# Side-chain swaps in a nanobody against a bacterial transcriptional repressor

The target is a bacterial transcriptional repressor: MNTDKLYKNALKGCRNTKHRQEIIETLKLFEVPATAEDIYAMFKYLKSSISMSTIYRNLEMLTDKGIVIKTIMMDDNKARYELNREVDKHYIICVKCNKIFPIDHCPIDKIDKNLLNSTGFEITGHKFEIYGYCPDCKKQKPE

The starting nanobody, numbered sequentially along its chain: DVQLVESGGGLVQPGGSLRLSCAASESGFRRTSMAWYRQGPGEQRELVAVITSKGDTTYADSVKGRFTISRDNAKNMVYLLMSNLRPEDTAVYYCNRLTPGPWGQGTQVTVSS

Predicted starting complex, target first:
């Protein structure tokens, strides 16, 4: 809800098309980064005629405006998109099924601060991706 | 395998109500958006309703005002309360993640006089 004001301000002076608003509303429903294919599939389930090219064009524009964050995941090198909610979010990725799960807490809080301080760096950010087998895929392992 | 188990379907008269249930065994259920889908005779599967992990909801236009999606994260349950049912709501109803994994068997809803 708080993000609606941010998106309206970022789009100030731009024509806000029906498709652009629909893409923003759809992204609000994904709680993990989604590929353009995931977004397209959801529109097909909603009986929308939106084209894949329209989705990419709007995702590019929303990324340029800072409304959407584009991330390339190392597991499959696909671009994934999420709304910029101005909060730090982290994910764990299943290497077998590619499901993405959110992590409740920022992992940097668990890192030994003495280790970080010993570098002498002023820390301005981090990037955190964790990989493994999700519970479903873990059960299917032969061991 | 992990399964999504749909239940609560049945035969109902037009104007009637049903409550569908979805039991999820996956421990990650609480952190993801969940949805109800349906597939009518000879039709493609369509999205009916979505609920986020925080409880925000969205509905297909065809069911808005008549259906209510809800969830109980402590029990790993998702529900669909269907009111004022119409023959056009006749379908097999499925629950899944918003980015769907494997489909369950679904639960049949038939609206007929």

All structures and outcomes here are computed, and none has been confirmed by experiment.

1. Q: What does T52F do in the nanobody's CDR2 loop? A: Predicted binding is much weaker than for the starting design. Thr52 only grazes the target's Lys28, Leu29 and Glu31, and with phenylalanine there the nanobody cannot be placed reliably. The ring may be too bulky for this version of the interface.

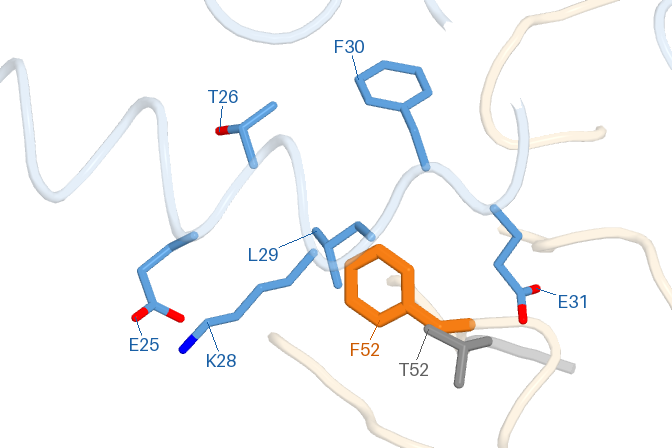
T52F laid onto the earlier pose near target Lys28, Leu29 and Glu31, with the old side chain gray, the new one orange and target residues blue. Here and below, any dashes link polar atoms that lie close in one sampled model; the text goes by what most predictions agree on, which may be fewer bonds.

2. Q: How does the neighboring swap S53D fare? A: It brings a large predicted loss. Ser53 hydrogen-bonds to target Glu31 through both its backbone and its side chain, whereas the variant has no dependable binding arrangement. Aspartate would put one negative charge beside another, so repulsion is a likely cause.

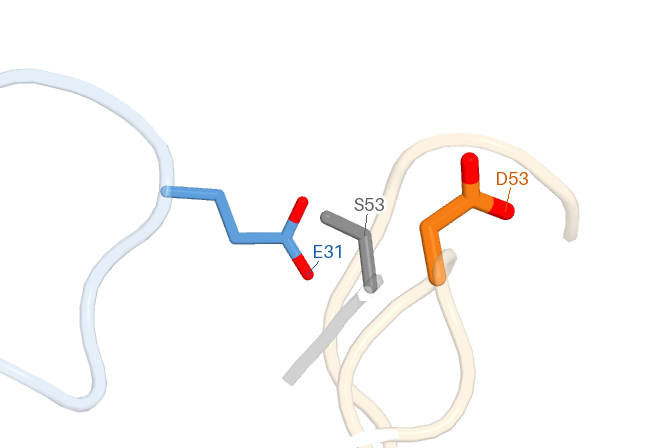
S53D beside target Glu31.

3. Q: What happens with G28R/S33Y/T52R/T99Y, spread over all three CDRs? A: The variant is predicted to bind far more weakly. Four small residues become large ones, and no convincing complex emerges. Among those replaced, Ser33 hydrogen-bonds to target Leu29 and Glu31, and Thr99 rests against target Phe30 and Asp38. Crowding is plausible, but no single swap can be blamed.

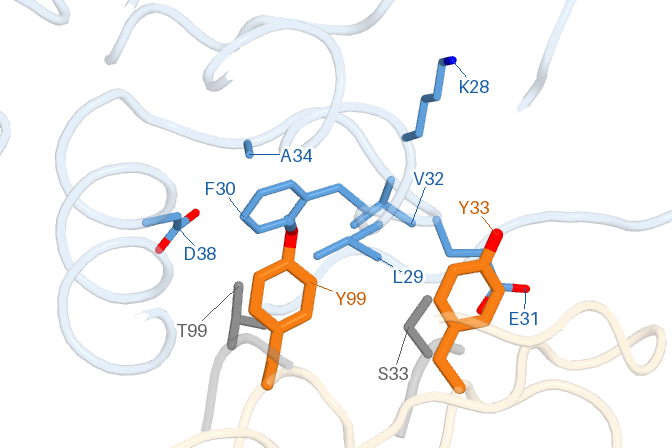
T99Y and S33Y with target Leu29, Phe30, Glu31 and Asp38.

4. Q: What is the effect of V50L in CDR2? A: The predicted effect is negative. Valine and leucine both lie against target Leu29, so the contacts do not explain the difference. The shorter valine may simply fit that space better.

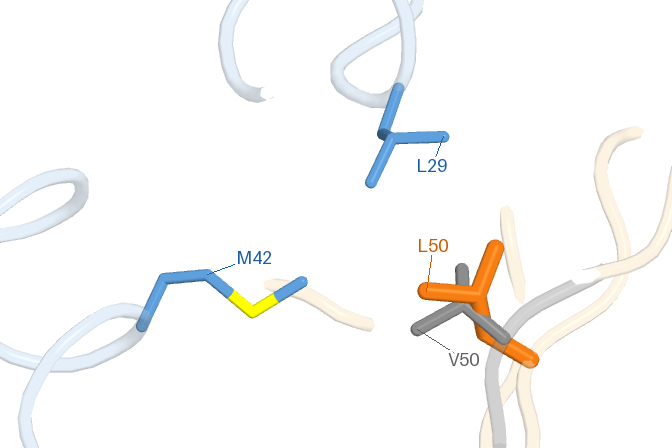
V50L near target Leu29 and Met42.

5. Q: Does P100G in CDR3 change anything? A: Predicted binding stays about the same. Pro100 leans on target Tyr45, while glycine makes no lasting contact. The nanobody's Tyr37, Arg45 and Leu47 also meet that tyrosine, which may make the proline dispensable. The starting sequence remains the best design so far.

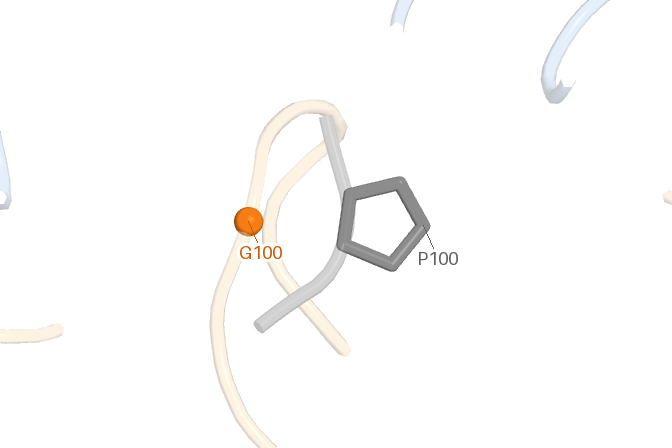
P100G, with the old binder laid onto the new pose and no target residue close enough to draw.

6. Q: What comes of S27L/S33Y/S53R/T99R? A: The predicted loss is large. The swaps remove the Ser33 and Ser53 hydroxyls that bond to target Glu31, and the nanobody's position becomes uncertain. S33Y also appears in variant 3, which makes it a suspect, though neither variant isolates it.

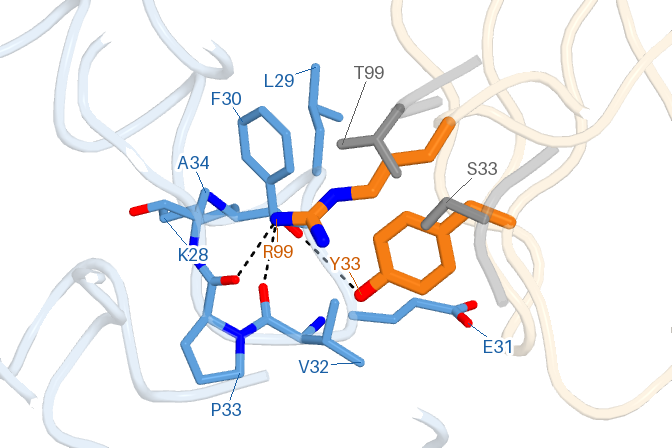
T99R and S33Y along the target stretch from Lys28 to Ala34.

7. Q: How about T58K in CDR2? A: This variant is predicted to bind more tightly and becomes the best design so far. Lysine sits against target Leu29 just as threonine does, so the contacts offer no clear reason. Lysine has a long hydrocarbon stem beneath its charge, which perhaps covers the leucine better. Lys58 is carried forward.

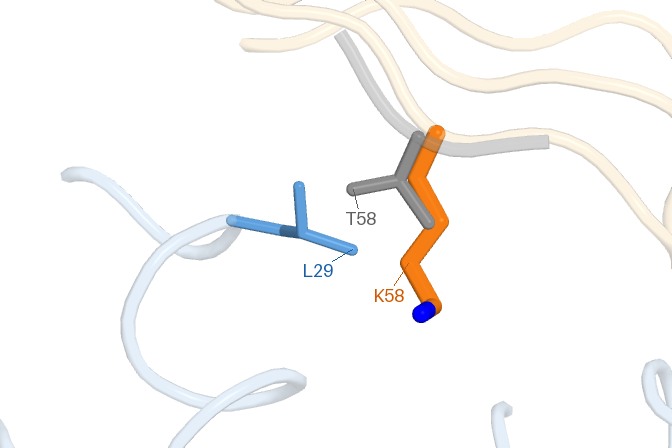
T58K next to target Leu29.

8. Q: With Lys58 in place, what does G28L do in CDR1? A: The predicted effect is neutral. Gly28 has no consistent partner, and leucine only brushes target Asp136, a poor match for a hydrophobic side chain. Elsewhere, nanobody Arg97 gains a hydrogen bond to the backbone of target Ile100, without evident benefit. The swap is not kept.

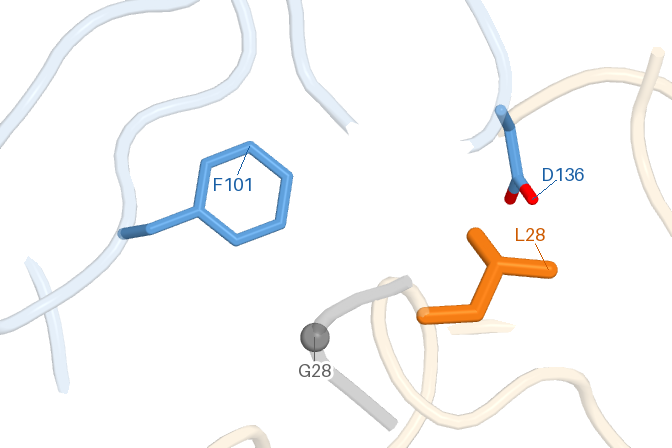
G28L near target Phe101 and Asp136.

9. Q: What follows from S33T in CDR1? A: Predicted binding is essentially unchanged. Threonine retains a hydroxyl and reproduces serine's hydrogen bonds to target Glu31 and the backbone of target Leu29. Nanobody Thr99 loses contact with target Phe30 and Asp38, yet the extra methyl group seems tolerated overall. Serine stays.

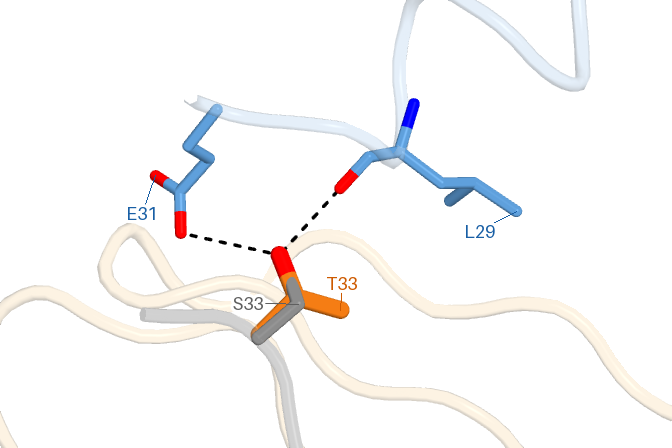
S33T with target Leu29 and Glu31.

10. Q: And T32I, one position earlier? A: There is no clear predicted gain or loss. Thr32 skims target Glu31, whereas isoleucine settles against target Pro102, and nanobody Arg97 again bonds to the backbone of target Ile100. Added contacts need not add up to a better interface, and the swap is set aside.

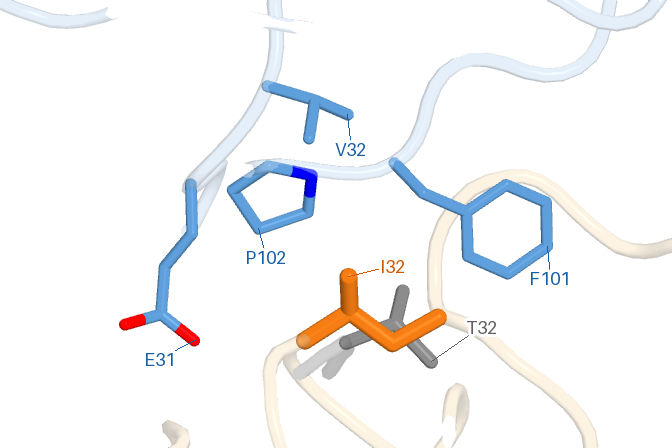
T32I among target Glu31, Val32, Phe101 and Pro102.

11. Q: What does S27Y do in CDR1? A: The variant is predicted to bind about as well as the best design so far. Serine makes only glancing contact with target Pro135, while tyrosine lies against both Pro135 and Phe101. The ring suits these nonpolar partners chemically but brings no evident advantage, so it is not adopted.

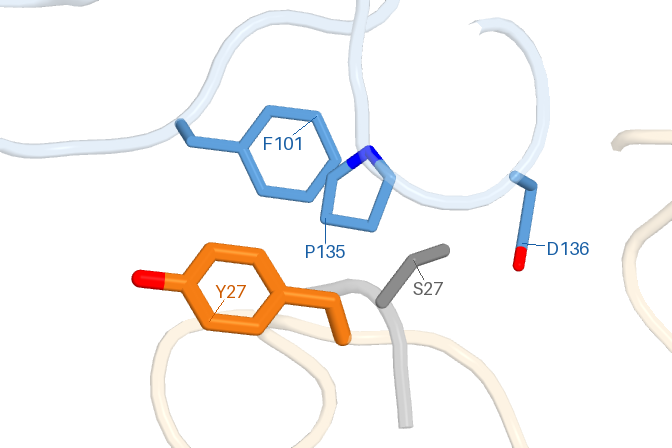
S27Y near target Phe101, Pro135 and Asp136.

12. Q: How does L98I in CDR3 compare? A: Predicted binding holds level. Leu98 touches a hydrophobic cluster formed by target Leu29, Phe30 and Met42. Isoleucine keeps the first two and loses Met42, suggesting that this particular contact is not essential. Leucine is retained.

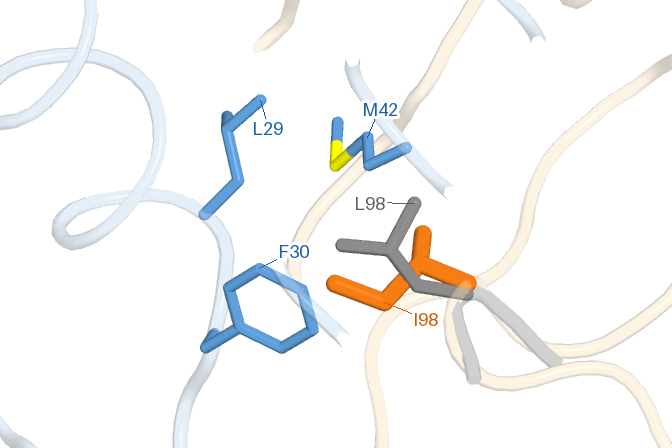
L98I with target Leu29, Phe30 and Met42.

13. Q: What about G28A in CDR1? A: The predicted effect is negligible. Where glycine has no regular contact, alanine's methyl group just reaches target Lys99, probably too lightly to matter. The best design so far still carries only T58K.

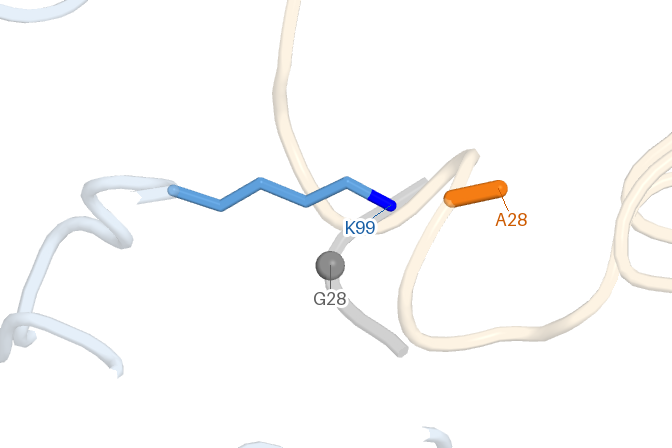
G28A near target Lys99, with the old binder laid onto the new pose.

14. Q: What happens when G28L/R31K/T32I/T52F are made together? A: Predicted binding is stronger, and all four swaps enter the best design so far. Leu28 now rests on target Phe101 and Pro135, and Ile32 joins it on Phe101. Lys31 keeps arginine's salt bridge to target Asp104 but not its packing against Pro102. Phe52 covers target Leu29 and Glu31, where threonine meets only Leu29. Among unchanged nanobody residues, Glu26 gains a salt bridge to target Lys99, and Ser27 gains hydrogen bonds to target Asp136 and Lys139. Meanwhile nanobody Ser33 loses part of its hydrogen bonding, and Leu47 leaves target Met42. Singly, G28L and T32I are neutral, and T52F is a large predicted loss in the starting design, which lacks Lys58. The loops may settle differently in combination, but no one swap can take the credit.

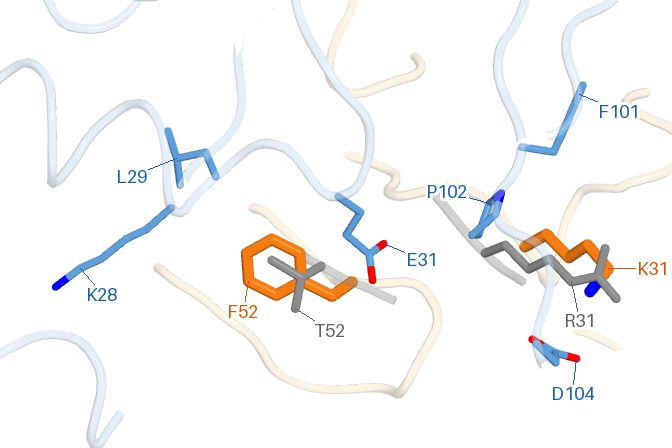
R31K and T52F with target Leu29, Glu31, Phe101, Pro102 and Asp104.

15. Q: On this background, what does L28Q do? A: The predicted effect is strongly negative. Glutamine still reaches target Phe101 and Pro135, but it offers a polar amide to a nonpolar surface. Nanobody Ser27 also loses its contact with target Pro135 and its hydrogen bond to Lys139, and nanobody Ser53 loses its backbone bond to target Glu31. Although position 28 matters little in variants 8 and 13, a hydrophobic side chain now appears to steady the loop.

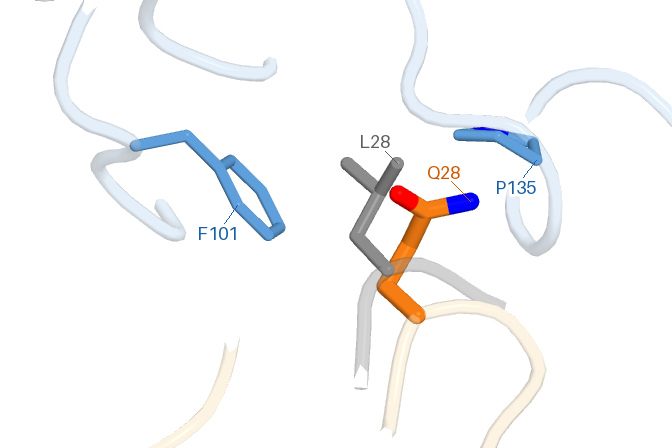
L28Q beside target Phe101 and Pro135.

16. Q: How does S27R fare next door? A: The variant is predicted to bind much more weakly. In the best design so far, Ser27 touches target Pro135 and hydrogen-bonds to Asp136 and Lys139. Arginine trades those bonds for a salt bridge to Asp136, while bringing its positive charge close to Lys139. Farther off, nanobody Ser53 loses its backbone bond to target Glu31, and Leu98 parts from target Phe30. Repulsion and lost contacts probably outweigh the salt bridge, and serine stays.

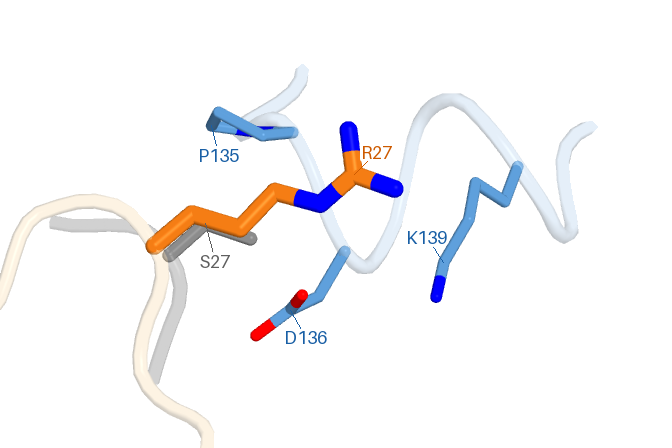
S27R with target Pro135, Asp136 and Lys139.

17. Q: What does S33T do in the current setting? A: It gives a predicted gain and is kept. Serine and threonine both hydrogen-bond to target Glu31, and the only new contact is nanobody Glu26 nestling against target Lys99, which hardly explains the result. Since the same swap is neutral in variant 9, threonine's branched side chain may suit the loop only as remodelled in variant 14.

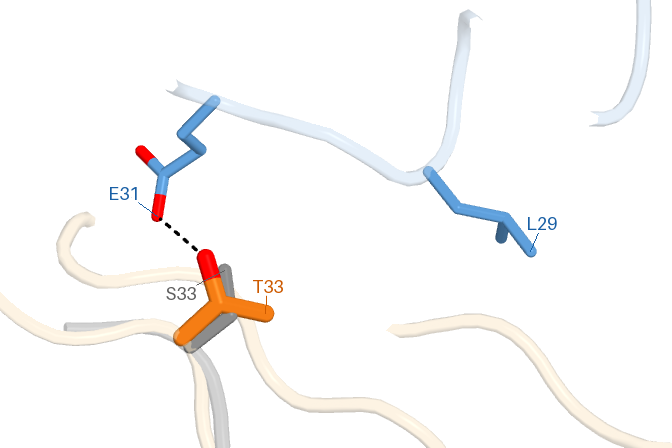
S33T beside target Leu29 and Glu31.

The best design overall carries G28L/R31K/T32I/S33T/T52F/T58K. Its interface is modelled with confidence, and it is predicted to bind far more tightly than the starting nanobody.

Its sequence is: DVQLVESGGGLVQPGGSLRLSCAASESLFRKITMAWYRQGPGEQRELVAVIFSKGDTKYADSVKGRFTISRDNAKNMVYLLMSNLRPEDTAVYYCNRLTPGPWGQGTQVTVSS

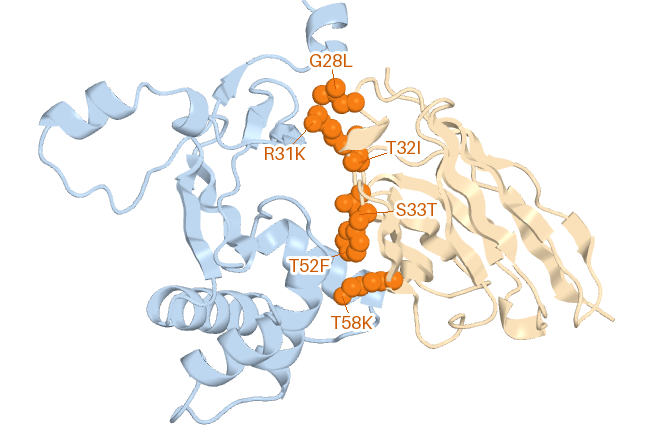
The whole final complex, with the target pale blue, the binder pale orange and the side chains that differ from the start as orange spheres.

So what does this target want from a binder? Around target Phe101 and Pro135, the predictions favor hydrophobic side chains in CDR1, with Leu28 the best supported and Ile32 alongside it. Polar partners ring that patch: the nanobody's small Ser27 bonds to target Asp136 and Lys139, its Glu26 pairs with target Lys99, and its Lys31 pairs with target Asp104.

At target Glu31, the predictions favor small hydroxyl-bearing residues, namely nanobody Thr33 and Ser53. The nanobody's Phe52, Lys58 and Leu98 cover nearby target Leu29, and isoleucine serves about equally well at 98 in the setting tested. Framework residues Tyr37, Arg45, Leu47 and Trp103 surround target Tyr45, though no swap tests their importance.

The predictions argue against an acid facing target Glu31, arginine at nanobody position 27, glutamine at 28, leucine at 50, and sets of bulky swaps that include Tyr33. They favor Phe52 only in the company of other changes, so a side chain is best judged together with the loops around it.